Nanobody design against a Ruminococcus STAS-like domain protein

The target is a STAS-like domain-containing protein from Ruminococcus, possibly just one domain of it. The site combines a short strand, the loop after it and the flanking helices.

Target sequence: MNENTTNIIVKDYINKTQAITTADAEIIFKVISSIFDKSENVKLDFSDLNLVLSCFLNRAVGDLYGKYSNDFIKEHLSFSNVTDSDAIILKNVVDRAKDYYKDEDKAKERLKEAFNDD

Starting nanobody: EVQLVESGGGLVQAGGSLRLSCAASGSIEDSLFMRWYRQAPGKQRELVASIDLFGGKEYVDSVKGRFTISRDNAENTLYLQMNSLKPEDTAVYYCWDADGGDDEDGYWGQGTQVTVSS

Co-folded model of the target and the binder:
């Protein structure tokens, strides 16, 4: 375990037990990003969450793959107190985010090539 | 498809030790969560230990300090070291992987019996 790990208790940051809105997810995304920008570690703690939706996790976690490399996230992010059902949702969110941002990069390269073909 | 096969179960006296292994048919390097569950007769399956992609580890309170989860990505194997075993640890132990199954279920092993005699 890394010395510089911040435990983010989702319930405490969003002040509710239901992780369902992108507005609440934005709070989590920004806190994770601020710690990652210092190259420090985050443990994302799902304690006492009664409902977790994919749209929340897409914004809070999935969108990190648009800002940080896969290897960086793998090295710096961990989870605690995730139910087995939420773990499956989270796995699907992560898989889709990796594919989305990989495809976005390919689209950007195609646009660059199209504009550079004189 | 990933297949999970547990081994290392058996009969042991209280206070003894066992090491369970879960061999995966494919790479576990990118498995977001791998877990050990157990199910005693007439009871619901319960989480025993979880390890995430970063190496973060969690345990149910009743096994903390006695059980250790680990994984060896080179051997594609998840382990559960069980020390100071008690009769209440008697159960079928299952390996679980969130990554590589259907979206709703994850992948389950078939289980290995652990019986702790008093």
């Amino acid at each position: 375990m890394n010395e510089n790990t911040t435990n983010i208790i989702v319930k405490d940051y969003i002040n509710k037990t239901q992780a369902i809105t992108t507005a609440d997810a934005e709070i989590i995304f920004k806190v994770i990003s601020s710690i990652f920008d210092k190259s420090e570690n985050v443990k994302l703690d799902f304690s006492d969450l009664n409902l977790v939706l994919s749209c929340f996790l897409n914004r809070a976690v999935g969108d990190l793959y648009g800002k940080y490399s896969n290897d960086f996230i793998k090295e710096h992010l961990s989870f605690s107190n995730v139910t087995d059902s939420d773990a499956i949702i989270l796995k699907n969110v992560v898989d889709r985010a990796k594919d989305y941002y990989k495809d976005e990069d390919k689209a950007k390269e195609r646009l660059k090539e199209a504009f550079n073909d004189d | 498809e990933v297949q999970l096969v547990e081994s290392g179960g058996g009969l042991v006296q209280a206070g003894g030790s066992l090491r369970l292994s879960c061999a995966a048919s494919g790479s576990i390097e990118d498995s977001l969560f791998m877990r050990w569950y157990r199910q005693a007769p007439g009871k619901q399956r319960e989480l025993v230990a979880s390890i995430d992609l970063f190496g973060g580890k969690e345990y149910v309170d009743s096994v903390k300090g006695r059980f250790t989860i680990s994984r060896d990505n080179a051997e594609n194997t998840l382990y559960l070291q069980m020390n100071s075993l008690k009769p209440e640890d008697t159960a079928v132990y299952y390996c679980w992987d969130a990554d590589g199954g259907d979206d709703e279920d994850g992948y389950w092993g078939q289980g290995t019996q652990v019986t702790v005699s008093s």

Numbering is sequential along each chain rather than by an antibody scheme. Every structure and outcome here is a model's prediction, and none was measured in a lab. Each trial makes swaps in the binder's best design so far, called the reference, which changes only when a variant beats it.

Trial 1 swaps Phe33 to Ile, Asp52 to Glu and Glu58 to Ser, and predicted affinity falls. In the reference, CDR1's Phe33 rests against target Phe79, Val82, Ala87 and Leu90, while CDR2's Asp52 and Glu58 hydrogen-bond to the backbone of target Phe79 and Asn81. The model cannot place the variant reliably. A smaller hydrophobe and altered polar reach could both contribute.

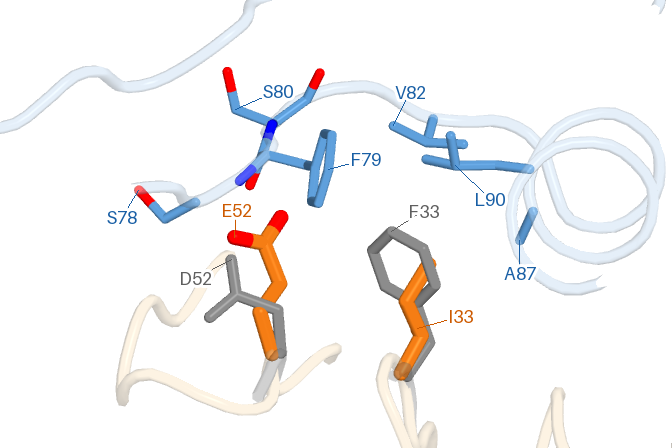
Phe33 to Ile and Asp52 to Glu near target Phe79, Val82 and Leu90, overlaid on the reference pose, with old side chains gray, new ones orange and target residues blue. Dashes in these pictures mark polar contacts in a single prediction; only those that persist from model to model count as bonds in the text.

Trial 2 swaps Leu32 to Pro and Trp96 to Leu. The modelled interaction gets weaker. Leu32 in CDR1 normally meets target Leu90 and Lys91, and Trp96 in CDR3 covers target Asp84 and Ile88. Both replacements offer less surface, and proline restricts the backbone, but the pose is too uncertain to show which matters.

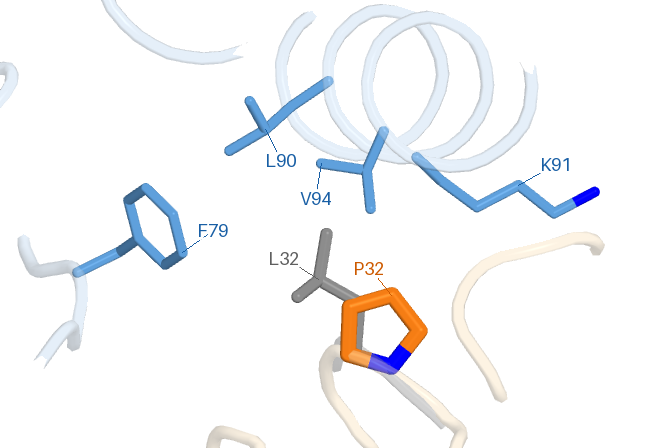
Leu32 to Pro near target Leu90 and Lys91, overlaid on the reference pose.

Trial 3, with Phe33 to Trp, Arg35 to Gly and Gly101 to Ala, is less likely to bind, by the model. No dependable pose emerges. Tryptophan may crowd the space Phe33 fills, and glycine cannot reproduce the hydrogen bond from CDR1's Arg35 to the target's Val82 backbone. Gly101 in CDR3 only grazes target Lys91 in the reference.

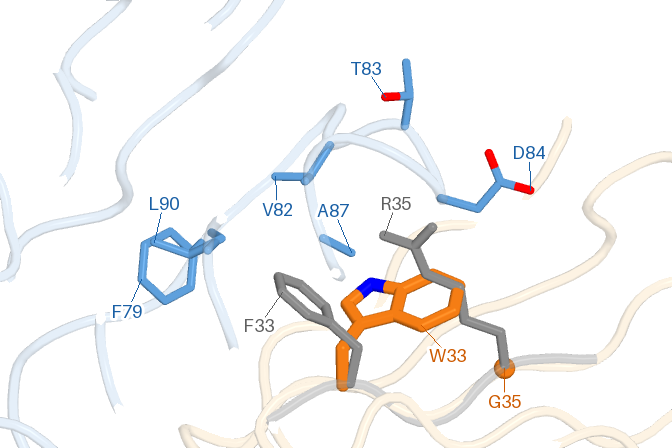
Phe33 to Trp and Arg35 to Gly near target Phe79, Val82 and Asp84, overlaid on the reference pose.

Trial 4 swaps Phe54 to Tyr and Asp99 to Lys, and predicted affinity rises. In CDR2, Tyr54 keeps the ring's contacts with target Leu77 and Ser78 and adds Lys74. In CDR3, Lys99 gives up a salt bridge with target Lys91 but also removes a negative charge from beside target Asp95. The added contact, the relieved repulsion or both may explain the gain. This becomes the reference.

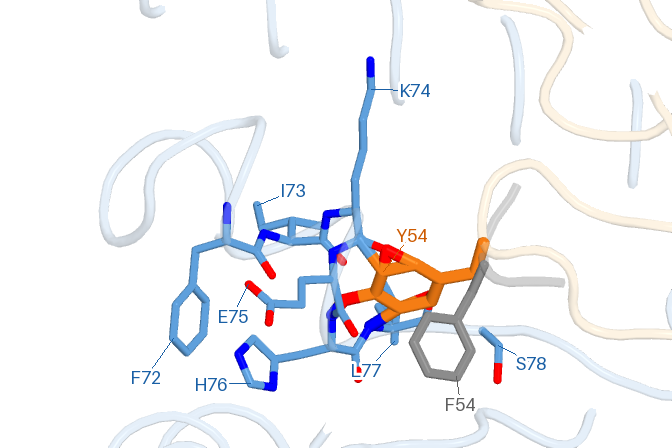
Phe54 to Tyr beside target Lys74, Leu77 and Ser78.

Trial 5 swaps Arg35 to Asn, Asp52 to Asn and Glu58 to Ser, which is predicted to weaken binding greatly. These residues bond to the target backbone at Val82, Phe79 and Asn81 respectively, and Arg35 now also pairs with target Asp84 in the reference. The variant's placement is uncertain, but losing three charges and shortening two side chains plausibly disrupts this network.

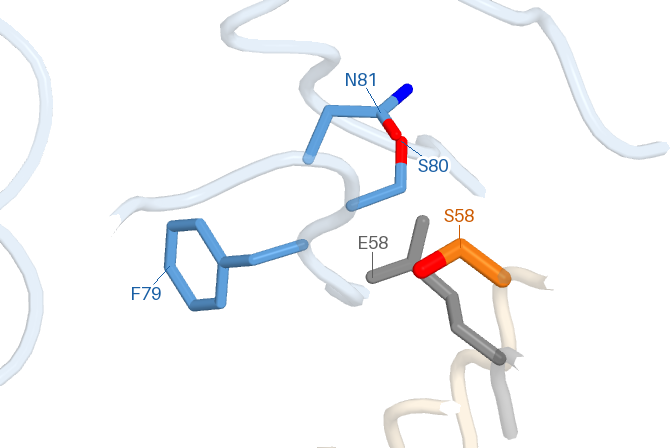
Glu58 to Ser beside target Phe79, Ser80 and Asn81.

Trial 6 swaps Arg35 to Glu and Ala98 to Gln, and predicted affinity falls sharply. The model finds no convincing arrangement. Glutamate would put an acid where arginine pairs with target Asp84, while glutamine brings a longer polar group to a CDR3 position that skims target Ala87, Ile88 and Lys91.

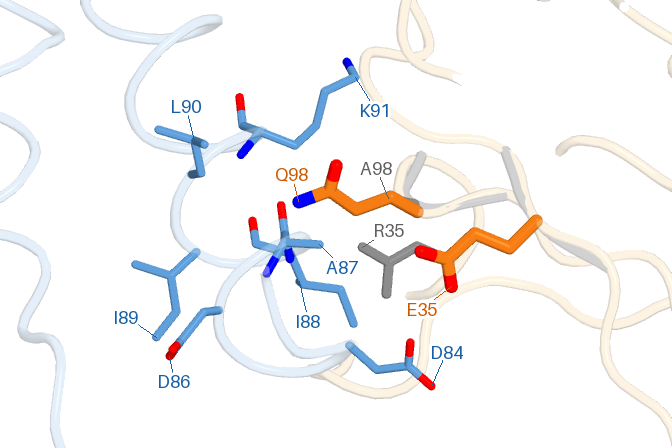
Arg35 to Glu and Ala98 to Gln near target Asp84, Ala87 and Ile88, overlaid on the reference pose.

With Asp30 to Gly and Tyr54 to Asn in trial 7, the modelled interaction gets much weaker. Asp30 in CDR1 has a backbone hydrogen bond with target Lys91, which glycine could keep in principle, though it may loosen the loop. Asparagine removes the ring lying against target Lys74, Leu77 and Ser78. Without a reliable pose, the cause stays open.

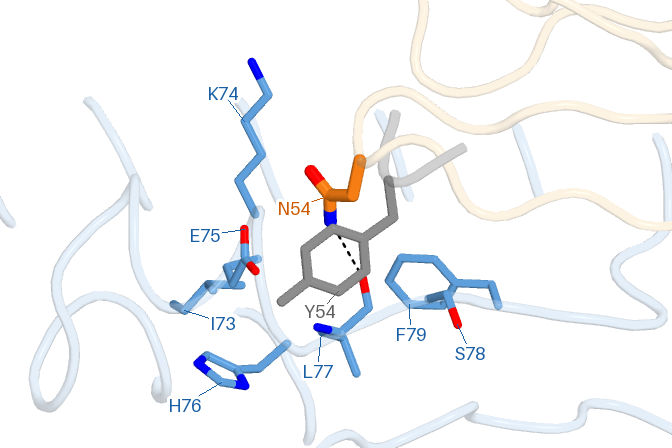
Tyr54 to Asn beside target Lys74, Leu77 and Ser78.

Trial 8 combines Tyr54 to Leu, Glu58 to Thr and Gly106 to Val and is far less likely to bind, by the model. Its pose is unresolved. Leucine changes the shape at position 54, threonine may be too short to reach the target's Asn81 backbone, and valine stiffens a CDR3 position that only brushes target Ile88.

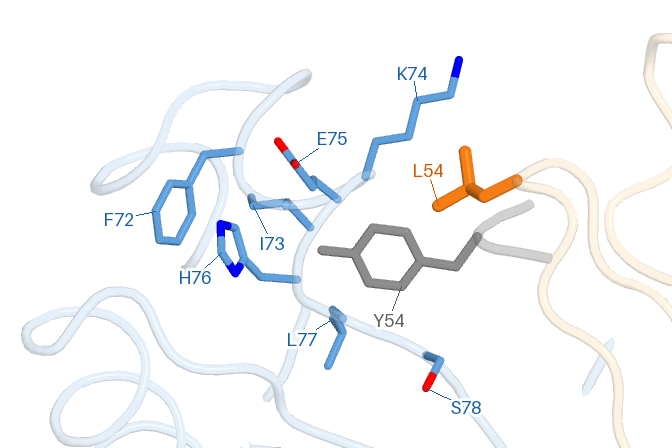
Tyr54 to Leu beside target Lys74, Leu77 and Ser78.

Trial 9 swaps Asp105 to Pro, and predicted affinity rises sharply. This CDR3 position makes only glancing contact with target Ile88 before and after. Elsewhere, binder Ala98 settles against target Ala87, and binder Asp30 gains a salt bridge with target Lys91, though it also nears target Asp95. The benefit is probably indirect, from shaping the loop or removing a charge. The variant becomes the reference.

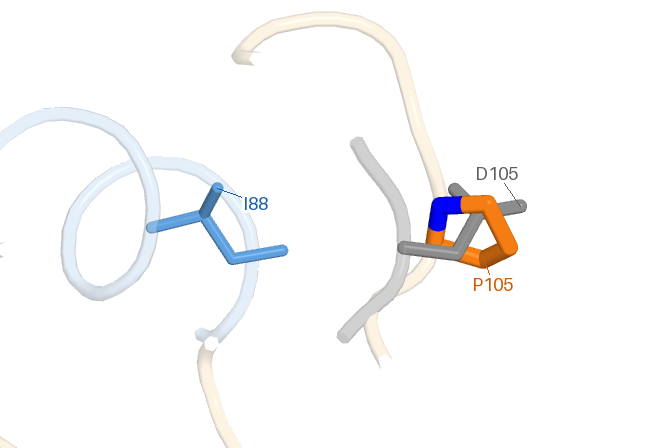
Asp105 to Pro beside target Ile88.

Trial 10 swaps Tyr54 to Gly, Lys99 to Ser and Asp102 to Ser. The modelled interaction gets far weaker. In the updated reference, Tyr54 hydrogen-bonds to target Tyr65 and lies against Lys74, Leu77 and Phe79; glycine merely grazes Lys74. Ser99 loosens the contact with target Lys91, and Ser102 in CDR3 loses packing with target Ile89 and a hydrogen bond to Asn92. These losses probably add up.

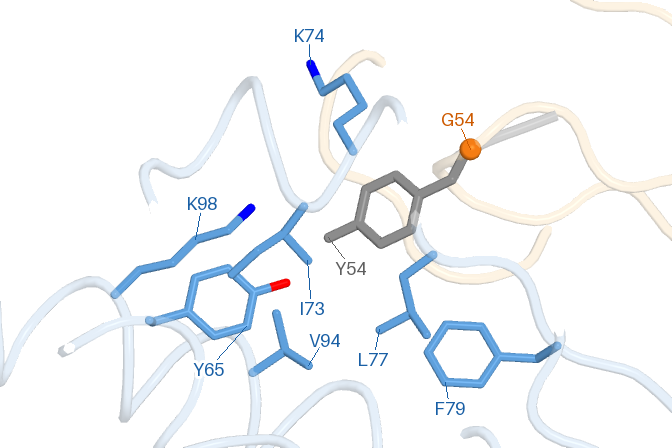
Tyr54 to Gly near target Tyr65, Lys74, Leu77 and Phe79.

Trial 11, Tyr54 to Gly with Gly100 to Leu, is predicted to weaken binding substantially. The tyrosine's bond and packing disappear. In CDR3, Gly100's backbone bond to target Asn92 is lost, and leucine finds no stable partner. Binder Asp30 also loses its salt bridge with target Lys91, and small packing gains by binder Leu53 and Ala98 apparently do not compensate.

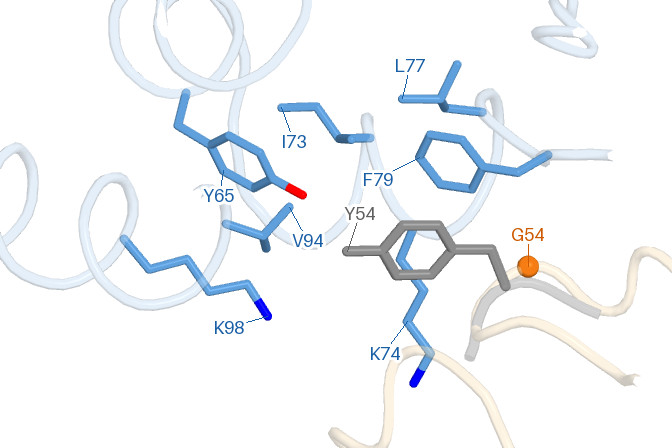
Tyr54 to Gly near target Tyr65, Lys74 and Leu77.

Trial 12 swaps Tyr54 to Ala, Ala98 to Val and Gly100 to Leu, and predicted affinity rises. The pose shifts. Ala54 gives up the tyrosine's contacts and sits against target Ser78, Val98 meets target Ile88 and Lys91, and Leu100 now lies against target Lys91 and Val94. Binder Asp30 trades its salt bridge with target Lys91 for one with Lys74, which binder Glu29 also engages.

Leu100 and the loss of the ring both featured in trial 11, so their value seems to depend on context. Alanine at 54, valine at 98 or both may favor the new fit. All three swaps enter the reference.

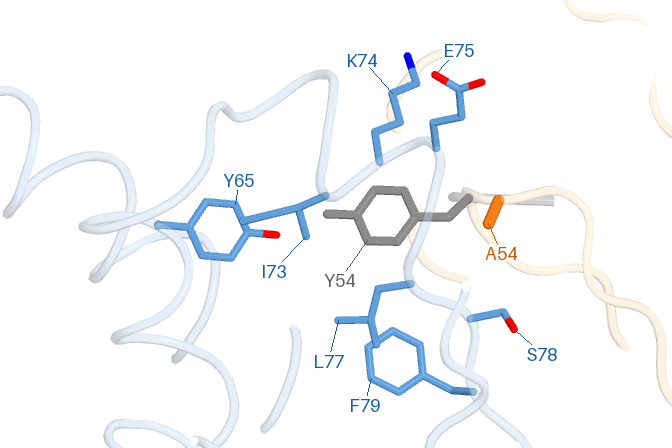
Tyr54 to Ala near target Tyr65, Lys74 and Ser78.

In trial 13, Glu58 to Thr makes the design much less likely to bind, by the model. Glutamate lies along target Ser80 and hydrogen-bonds to the Asn81 backbone, whereas threonine hardly reaches either. The binder's Asp30 salt bridge and some Trp96 packing go too. This lone swap suggests that glutamate's reach helps seat the whole binder, consistent with the earlier trials that shortened it.

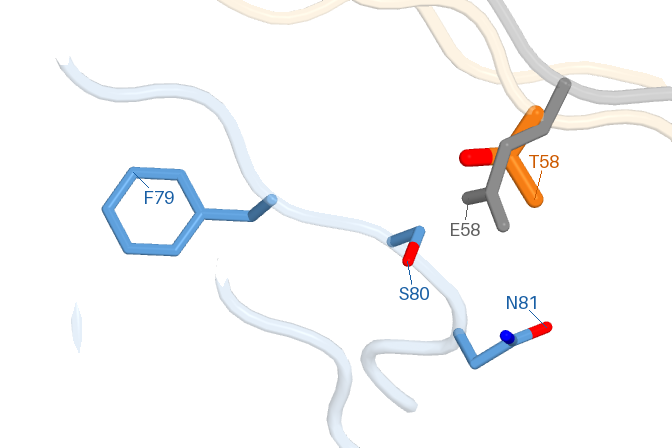
Glu58 to Thr beside target Phe79, Ser80 and Asn81.

Trial 14 swaps Asp102 to Tyr, and predicted affinity falls. A backbone hydrogen bond with target Lys91 gives way to ring contacts with target Ser85 and Ile88. Meanwhile, binder Glu29 and Asp30 both lose their bonds to target Lys74, so the new packing seems to come at the expense of CDR1's hold.

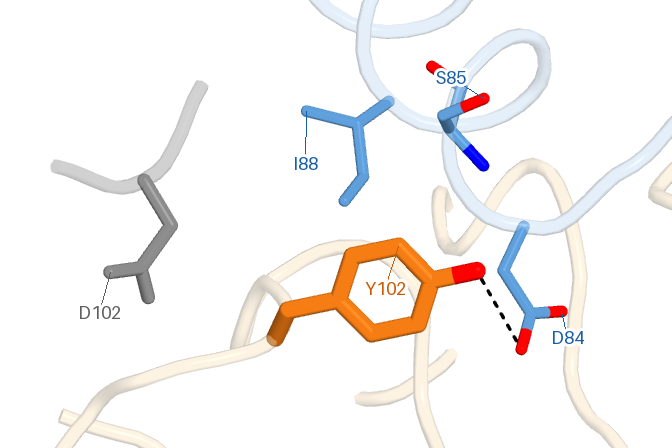
Asp102 to Tyr near target Ser85 and Ile88, with the old binder overlaid on the new pose.

Trial 15 swaps Arg35 to Asn and Asp102 to Glu. The modelled interaction gets much weaker, and the binder cannot be placed with confidence. Glu102 keeps the charge at a position that bonds to target Lys91 through the backbone. Asn35, probably too short to reach target Val82, is the likelier cause, though the swaps are not separated.

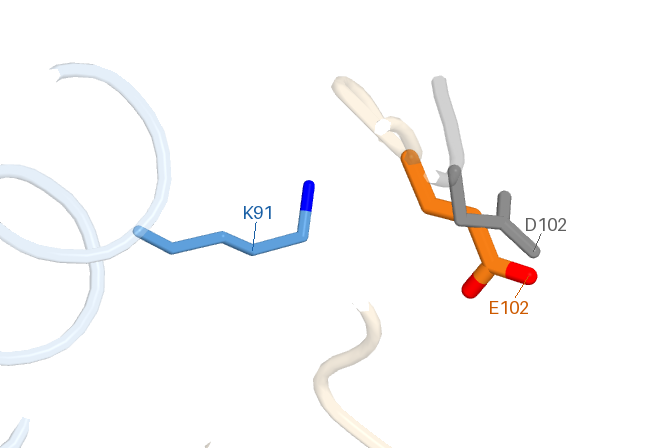
Asp102 to Glu beside target Lys91.

Trial 16, with Asp52 to Ser, Trp96 to Tyr and Glu104 to Trp, is predicted to weaken binding markedly. No trustworthy pose results. Serine may miss Asp52's bond to the target's Phe79 backbone, and tyrosine offers less ring surface to target Asp84, Ala87 and Ile88. Trp104 adds bulk at a CDR3 position that only brushes target Lys91.

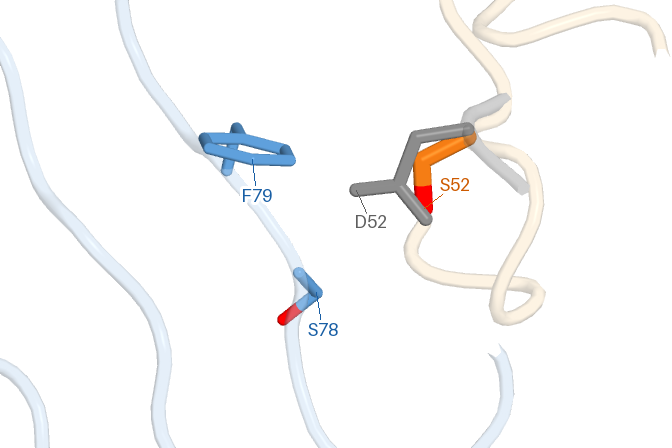
Asp52 to Ser near target Ser78 and Phe79, overlaid on the reference pose.

Trial 17 swaps Glu29 to Trp, and predicted affinity falls steeply. Glutamate has a salt bridge and a backbone hydrogen bond with target Lys74, while tryptophan makes only faint contact. Binder Asp30 loses its salt bridge too, and Trp96 leaves target Ala87 and Ile88. This lysine appears to suit an acidic partner far better than a large ring.

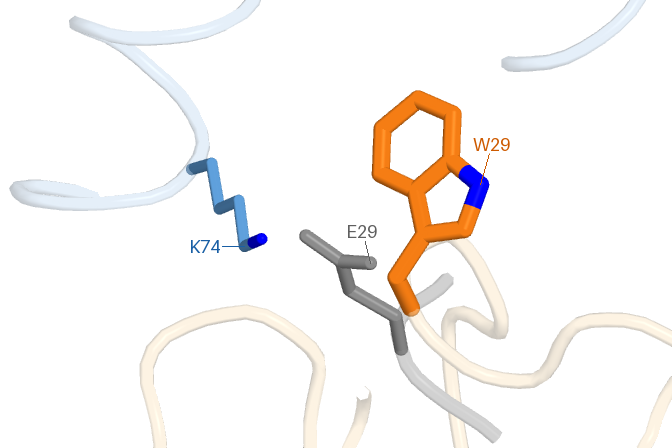
Glu29 to Trp beside target Lys74.

The best design comes from trial 12. It carries Phe54 to Ala, Ala98 to Val, Asp99 to Lys, Gly100 to Leu and Asp105 to Pro, and has a confidently modelled interface with far higher predicted affinity than the start.

Final sequence: EVQLVESGGGLVQAGGSLRLSCAASGSIEDSLFMRWYRQAPGKQRELVASIDLAGGKEYVDSVKGRFTISRDNAENTLYLQMNSLKPEDTAVYYCWDVKLGDDEPGYWGQGTQVTVSS

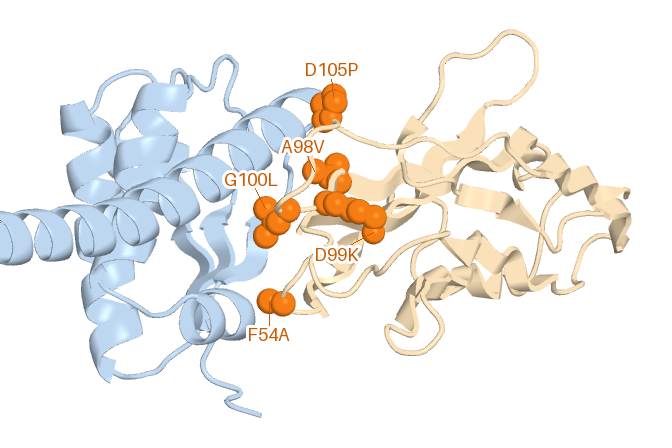
The final complex, with the target pale blue, the binder pale orange and side chains that differ from the start as orange spheres.

The predictions favor acids at binder positions 29 and 30 facing target Lys74, and polar side chains that reach the backbone of the target's strand and loop: Asp52 to Phe79, Glu58 to Asn81 and Arg35 to Val82. Binder Arg45, in the framework, supplies a positive partner for target Asp84. Hydrophobic binder residues cover the rest, with Leu32 and Phe33 around target Leu90, Trp96 and Val98 around Ile88, and Leu100 against Val94. Pro105 is favored, apparently for indirect reasons, and Ala54 works in combination with Val98 and Leu100.

The clearest swaps to avoid, each tested alone, are Glu58 to Thr, Glu29 to Trp and Asp102 to Tyr. Every variant that replaces binder Leu32, Phe33, Arg35, Asp52 or Trp96, or puts glycine at 54, also lowers predicted affinity, though always alongside other swaps.